Scientist: What is the target, and where is its site?

Colleague: It is a universal stress protein from an Acidimicrobiales bacterium. The site spans helices, strands and loops, mixing charged side chains with nonpolar patches.

Scientist: The target's sequence is: MYKQIVVGYDGSDRALRAVEEAREMANAFGARMHVVTAIRKNEIHTFGTGSDRRVMTDAEIAHGQLDELSRDMGHVDVSTAVVEGTPAAQLVKEAKTVDADVIVVGNKNVQGLSSVLGSVAKDVAHSAPCAVLIAKTA

The starting antibody Fv is: VH: EVQLVESGGGLVQPGGSLRLSCAASGFTISSSHMDWVRQAPGKGLEWVADVHLPFDNKIYNQRFKGRFTLSVDRSKNTLYLQMNSLRAEDTAVYYCARDEFWDSNLDYWGQGTLVTVSS VL: DIQMTQSPSSLSASVGDRVTITCKASQDVLYSLAWYQQKPGKAPKLLIYSADNLETGVPSRFSGSGSGTDFTLTISSLQPEDFATYYCQQNWDGLFTFGQGTKVEIK

Computed backbone of the complex, before any changes:
Amino acid sequence: MYKQIVVGYDGSDRALRAVEEAREMANAFGARMHVVTAIRKNEIHTFGTGSDRRVMTDAEIAHGQLDELSRDMGHVDVSTAVVEGTPAAQLVKEAKTVDADVIVVGNKNVQGLSSVLGSVAKDVAHSAPCAVLIAKTA
Amino acid sequence: EVQLVESGGGLVQPGGSLRLSCAASGFTISSSHMDWVRQAPGKGLEWVADVHLPFDNKIYNQRFKGRFTLSVDRSKNTLYLQMNSLRAEDTAVYYCARDEFWDSNLDYWGQGTLVTVSS
Amino acid sequence: DIQMTQSPSSLSASVGDRVTITCKASQDVLYSLAWYQQKPGKAPKLLIYSADNLETGVPSRFSGSGSGTDFTLTISSLQPEDFATYYCQQNWDGLFTFGQGTKVEIK
């Protein structure tokens, strides 16, 4: 029985569909969700001028977007992580960290009648410590 | 169909500046990674910079040490590369490319725009 | 920084030949390795991603193999349109690093 679900989120509409799939699955099993965003570099950004000046890191910006996302999850218990590195490596690492039962990843958009696995889905499926579910996001 | 069209290349003197544009169609760049890759005449490919637009996460090849800056106009679906303090070794064809972050590859490329830096 | 070294730098082959190009990473890059084809005056074209996945529309005579530090691009039966320069590229560390290229020429 699934109790801990990991899903990747990169801010795209396709990733949002994968998150919705994971949410429905979490609802059905009474599982927790762990939503993971990978960023390449965590840099500092300055907004505004004078007294309106604000300073945020890339990680803080991504966390803000994940916090918004998590508010739409209903009764599902959601945790989030912003990690630096490649998506596949970080999804696998986070899955080990939270003792995940399944990693949910999206498929590559296809032309014609079939879907193919993207690089992240393939790398995750090869290295995952648990089950991998390919969400149809195209 | 996905299309990337670079523009803004040309002849510029050493120490000069130039802004390259990459107009995208067939997809919304706001949901993507976008990259610049250059190629000097007769040489190999060299990565310049990448931006992950959903989180505005930018990374640059350290070889350019702050001389090059990415920016984006989301309303025009256009990526820019501001190049300052240009040197002769910056002479190259500059390509704009799409990086599907979850795929870790450059699946669509523009035709390139030539930048020539000479006195 | 991760360095990518291709071998050979160039090769000459005839139509129908089996061609093998290797790419070695200075550090483990898992499966985060792509291959590109570039013809003179044209932009690069993605052939292989994630070490061994064929990009849509790429002929099945192209194949990729390897993981970690050692990767191979194979053309099983070289065609006239395959005379080009080939590049490998890693993205495991979030930086794109290209190999120096391998030029495949008509014998």

How should I read the trials?

Colleague: All structures and outcomes are computed, with none measured in an experiment. Each trial is compared with the incumbent, the best design so far. Numbering is sequential along each chain. Binder residues are marked heavy or light, and the rest are the target's.

Scientist: What does light D52V, in CDR-L2, do?

Colleague: It comes out behind in the prediction. Light Asp52 forms a salt bridge with Lys122, which valine cannot do. That loss may matter, but the variant's pose is too uncertain to tell.

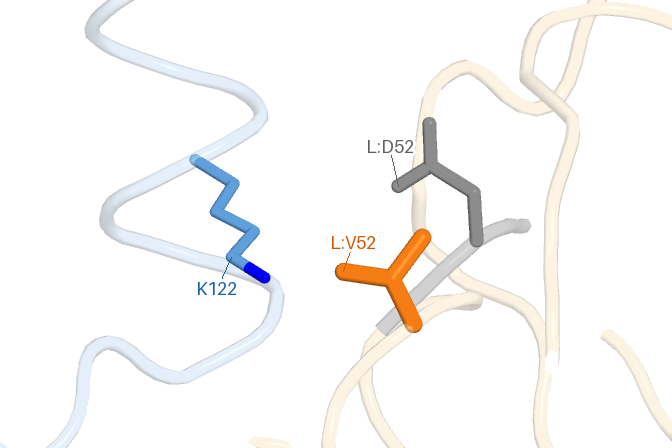
Light D52V is shown near Lys122, with the old side chain gray, the new one orange and target residues blue. These views use one predicted model apiece and draw its polar contacts as dashes; the text goes by what most predictions agree on, which may be fewer bonds.

Scientist: And light S50K, in the same loop?

Colleague: This also falls behind. Light Ser50 rests against Ser119 and Lys122, so a lysine could bring crowding and charge repulsion. That is an inference, as no reliable pose emerges.

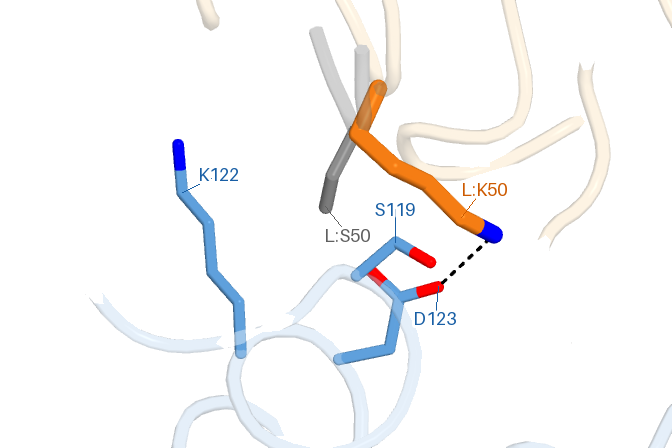
Light S50K is shown with Ser119, Lys122 and Asp123.

Scientist: What about light S50G?

Colleague: The prediction puts it about level, so the incumbent stays. Glycine trades the serine's packing for a backbone hydrogen bond to Lys122. Small size may matter more here than the hydroxyl.

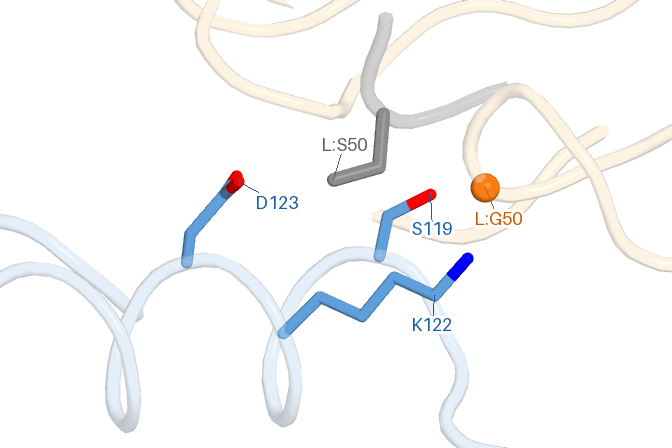
Light S50G is shown with Ser119, Lys122 and Asp123.

Scientist: How does heavy F101V, in CDR-H3, fare?

Colleague: It is roughly a tie and is not kept. Heavy Phe101 only grazes Asp10, and valine makes no lasting contact, so the ring seems to contribute little.

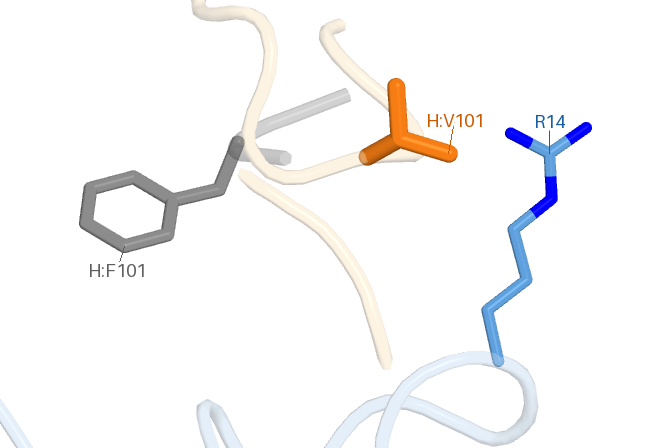
Heavy F101V is shown near Arg14, with the old binder laid onto the new pose.

Scientist: And light Y31F, in CDR-L1?

Colleague: Again about level, and not kept. Light Tyr31 lies against His126. Phenylalanine retains that contact, reaches Lys122 and hydrogen-bonds through its backbone to Asp123, while heavy Asp103 gains a salt bridge to Lys108. The hydroxyl looks dispensable, and the extra contacts bring no clear benefit.

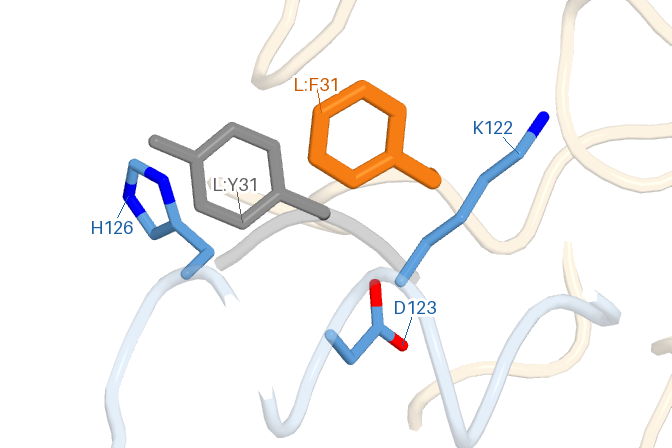
Light Y31F is shown with Lys122, Asp123 and His126.

Scientist: What happens with heavy N57F, in CDR-H2?

Colleague: It comes out ahead in the prediction and becomes the incumbent. Heavy Asn57 touches Ile39 and hydrogen-bonds to Asp58 and the backbone of Arg40 and Lys41. Phenylalanine gives up those bonds to lie against Ile39, Asp58 and Ile61. Nearby, heavy Pro54 loses its backbone bond to Gln65, and heavy Phe55 leaves Ala62. Covering the nonpolar isoleucines probably outweighs these losses.

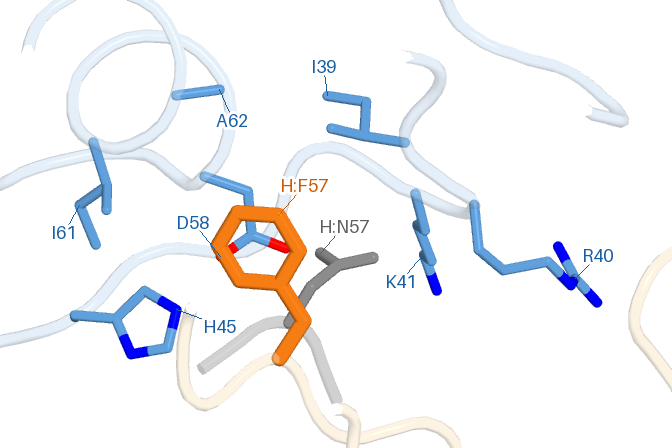
Heavy N57F is shown with Ile39, Arg40, Asp58 and Ile61.

Scientist: And heavy I59H, further along that loop?

Colleague: This moves ahead too and is carried forward. Heavy Ile59 leans on Arg40, whereas histidine meets Glu43 and hydrogen-bonds to Asp58. A polar ring plausibly suits these acidic neighbors better. Light Trp92 also gains contact with Thr86, while light Asn53 loses its bond to Lys122.

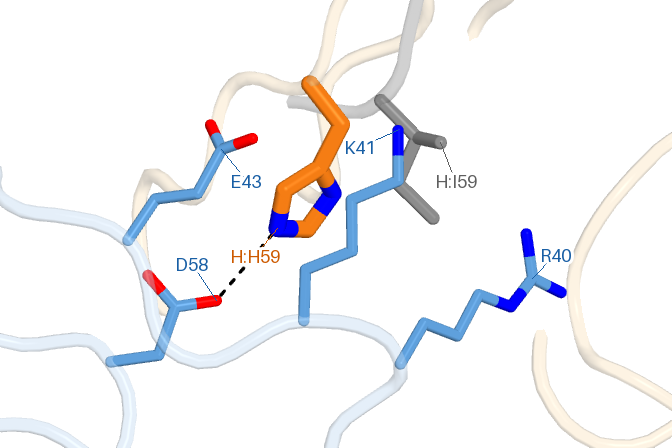
Heavy I59H is shown with Arg40, Glu43 and Asp58.

Scientist: What does heavy F57R do?

Colleague: It lands far behind in the prediction. In the incumbent, heavy Phe57 touches Ile39, His45, Asp58 and Ile61. Arginine keeps Ile39 and forms a salt bridge with Asp58, but loses His45 and Ile61. An exposed charge pair apparently cannot replace the ring's packing.

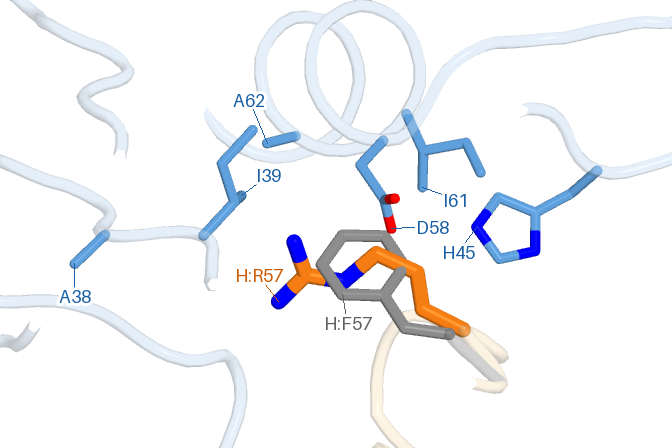
Heavy F57R is shown with Ile39, His45, Asp58 and Ile61.

Scientist: What about heavy F101E and W102F together, in CDR-H3?

Colleague: The pair comes out ahead, and both are kept. Heavy Glu101 exchanges the old ring's contact with Asp10 for a salt bridge to Arg14 and contact with Gly118. Heavy Trp102 reaches Gly8, Tyr9, Asp10, Pro87, Leu91 and Val120, with hydrogen bonds to Asp10 and Val120, whereas phenylalanine touches only Asp10 and Ser12. Heavy Asp103 loses its own bridge to Arg14 and settles against Pro87 and Val120. The loop seems to find a better arrangement, but neither substitution can take the credit alone.

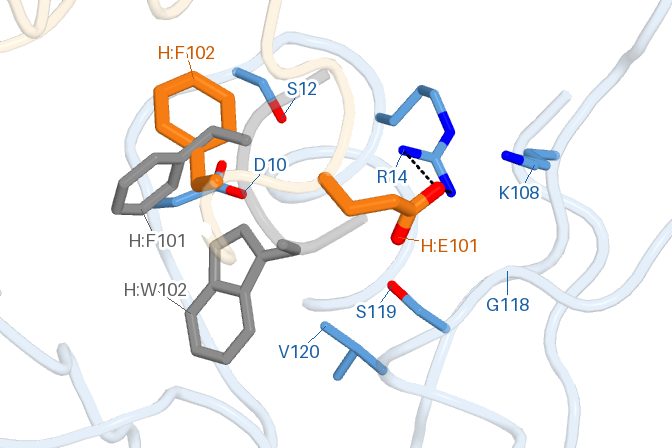
Heavy F101E and W102F are shown with Asp10, Ser12, Arg14, Gly118 and Val120.

Scientist: How does heavy F57E fare?

Colleague: The prediction leaves it far behind. Glutamate retains Ile39 and hydrogen-bonds to the Arg40 backbone, but loses His45 and Ile61 and puts negative charge beside Asp58. The pose shifts, and heavy His59 lets go of Glu43 and Asp58. Since arginine also does badly, lost ring packing probably matters as well as repulsion.

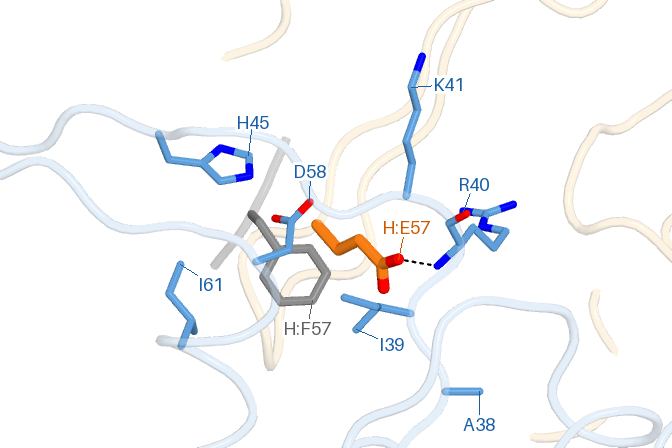
Heavy F57E is shown with Ile39, Arg40, His45, Asp58 and Ile61.

Scientist: And light Y49A, in the framework, with light L95M, in CDR-L3?

Colleague: Together they come out behind. Light Tyr49 touches Ser119 and hydrogen-bonds to Lys122, while alanine merely brushes Lys108. Light Leu95 rests on Lys41, but methionine finds no stable partner. The pose moves, and heavy Asp103 leaves Pro87, Ser119 and Val120 for Lys108. Either substitution could be responsible.

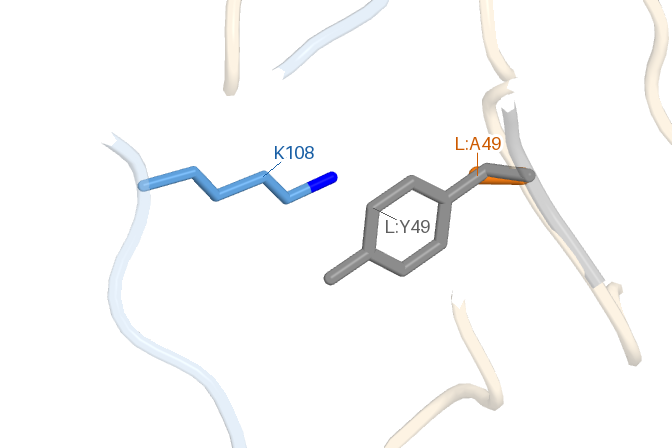
Light Y49A is shown near Lys108, with the old binder laid onto the new pose.

Scientist: What about heavy F102N with light W92Q, in CDR-L3?

Colleague: This pair falls behind in the prediction. Heavy Asn102 keeps the ring's contact with Asp10 but loses Ser12. Light Trp92 only skims Thr86, and glutamine is similarly loose against Thr86 and Asp123. Heavy Glu101 gains a bridge to Lys108, but packing at Thr37, Pro87 and Ser119 is lost. Removing aromatic bulk may loosen the fit, though the effects cannot be separated.

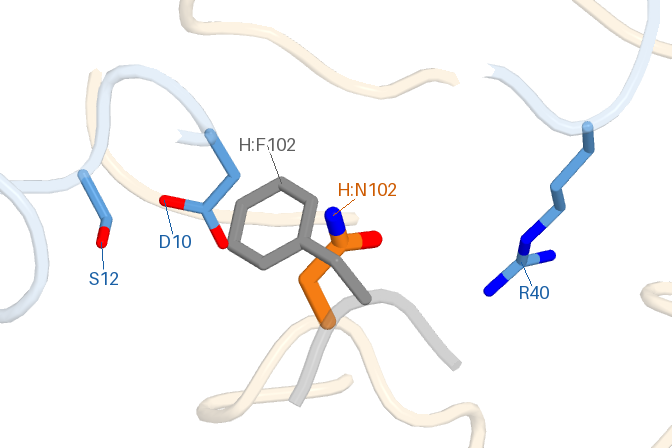
Heavy F102N is shown with Asp10, Ser12 and Arg40.

Scientist: What does heavy D50L, in CDR-H2, do?

Colleague: It ends up behind the incumbent. Heavy Asp50 forms a salt bridge with Arg40, while leucine holds no consistent contact. Packing at Ser12, Lys41 and Val120 also goes. The acid likely helps anchor this basic loop of the target.

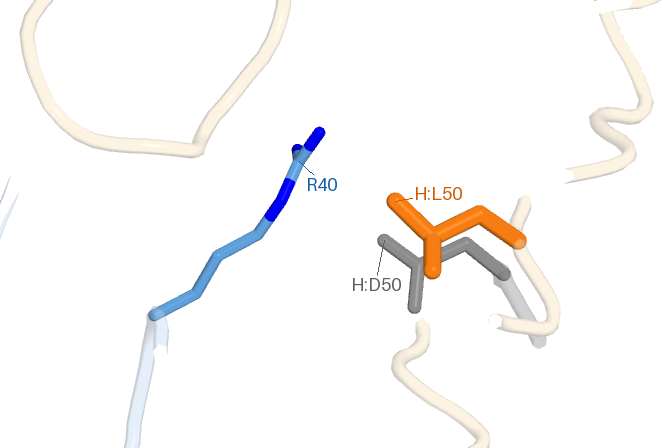
Heavy D50L is shown with Arg40.

Scientist: And heavy H52F with F57W, both in CDR-H2?

Colleague: They come out far behind in the prediction. Heavy Phe52 touches Asp10 but cannot make histidine's hydrogen bond to its backbone. Heavy Trp57 keeps Ile39, Asp58 and Ile61, trades His45 for Ala62 and bonds to the Asp58 backbone. CDR-H3 loses packing at Ser12, Pro87 and Val120. The missing bond, the extra bulk or both could explain the drop.

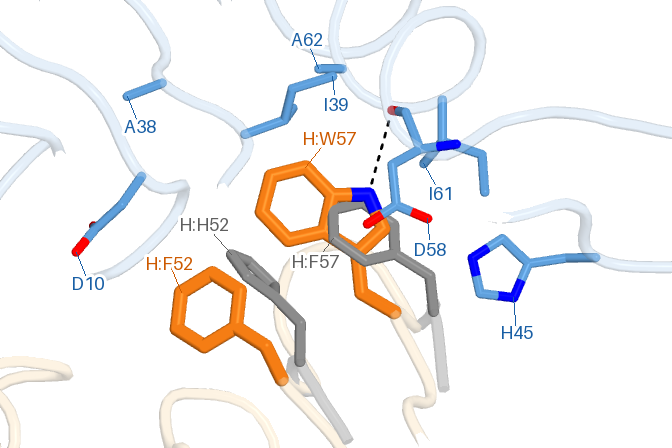
Heavy H52F and F57W are shown with Asp10, Ile39, His45, Asp58, Ile61 and Ala62.

Scientist: How does light L95Y fare?

Colleague: It comes out ahead and becomes the incumbent. Tyrosine keeps leucine's contact with Lys41 and extends to Glu43, making a hydrogen bond there. Lys41 also gains packing from heavy Trp47 and a salt bridge from heavy Asp50, while heavy Glu101 takes over Val120 from heavy Asp103. A ring with a polar tip seems well suited to this charged loop.

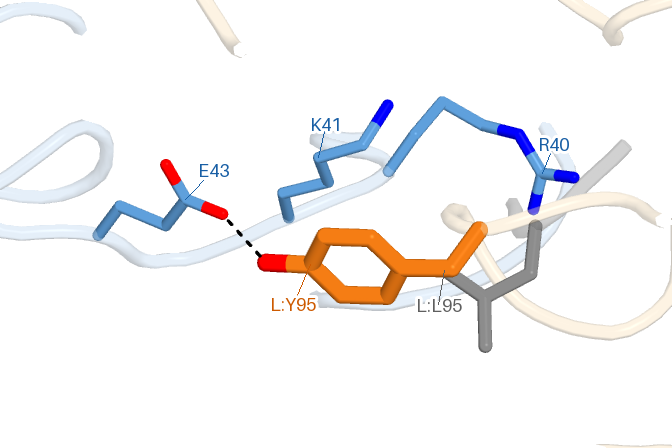
Light L95Y is shown with Arg40, Lys41 and Glu43.

Scientist: What about heavy E101D?

Colleague: The prediction puts it behind. Aspartate keeps the bridge to Arg14 and adds one to Lys108, but loses glutamate's packing against Gly118 and Val120. Heavy Trp47 and heavy Asp50 also release Lys41. With the charge unchanged, glutamate's longer reach is the likely difference.

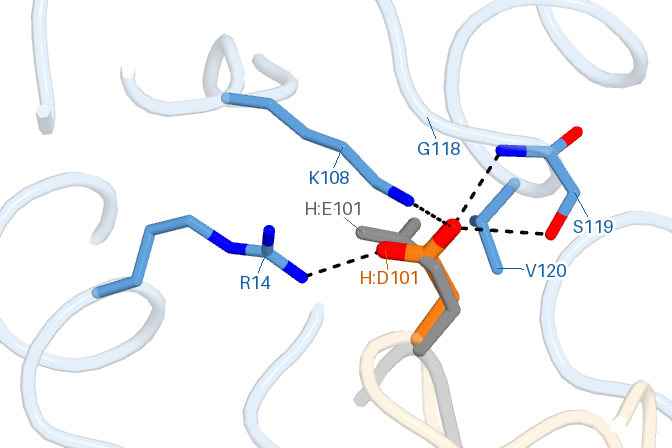
Heavy E101D is shown with Arg14, Lys108, Gly118 and Val120.

Scientist: And heavy F102I?

Colleague: That comes out behind as well. Isoleucine keeps Asp10 but loses Ser12, as asparagine does. Heavy Ser104 loses its hydrogen bond to Arg40, and some packing at Lys41 and Val120 goes too. A flat ring appears to fit better than a branched nonpolar side chain.

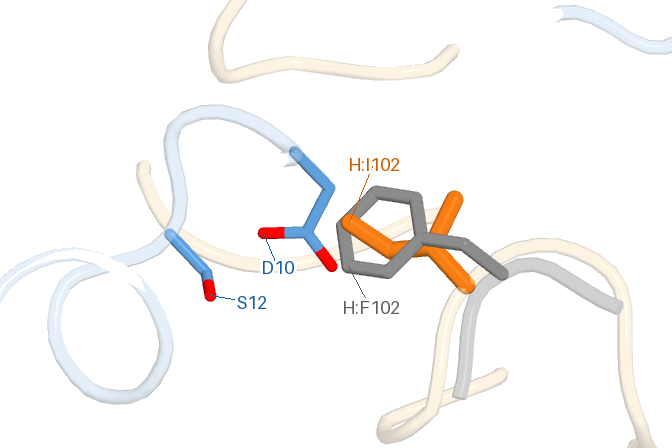
Heavy F102I is shown with Asp10 and Ser12.

Scientist: Which design is best overall?

Colleague: The one carrying heavy N57F, I59H, F101E and W102F with light L95Y. It comes out far ahead of the start in the prediction, with a confidently modelled interface.

Its sequence is: VH: EVQLVESGGGLVQPGGSLRLSCAASGFTISSSHMDWVRQAPGKGLEWVADVHLPFDFKHYNQRFKGRFTLSVDRSKNTLYLQMNSLRAEDTAVYYCARDEEFDSNLDYWGQGTLVTVSS VL: DIQMTQSPSSLSASVGDRVTITCKASQDVLYSLAWYQQKPGKAPKLLIYSADNLETGVPSRFSGSGSGTDFTLTISSLQPEDFATYYCQQNWDGYFTFGQGTKVEIK

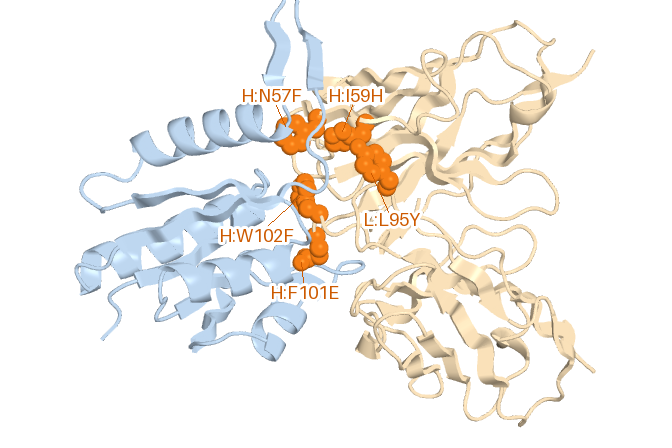
The final complex has the target in pale blue, the binder in pale orange and the side chains that differ from the start as orange spheres.

Scientist: So what does this target want from a binder?

Colleague: The predictions favor phenylalanine at heavy 57, covering Ile39 and Ile61. Beside the target's loop from Arg40 to Glu43, they favor an acid at heavy 50 and hydrogen-bonding rings: histidine at heavy 59 and tyrosine at light 95. In CDR-H3, they favor glutamate at heavy 101, reaching both Arg14 and Val120, paired with phenylalanine at heavy 102 over Asp10 and Ser12.

On the light chain, they favor a small residue at 50 and, tentatively, aspartate at 52. Heavy His52 and light Tyr49 look worth retaining, though each is replaced only in a paired trial. The predictions argue against either charge at heavy 57, lysine at light 50, leucine at heavy 50, and shortening heavy 101 to aspartate or removing the ring at heavy 102. Here, a new salt bridge does not appear to repay lost packing.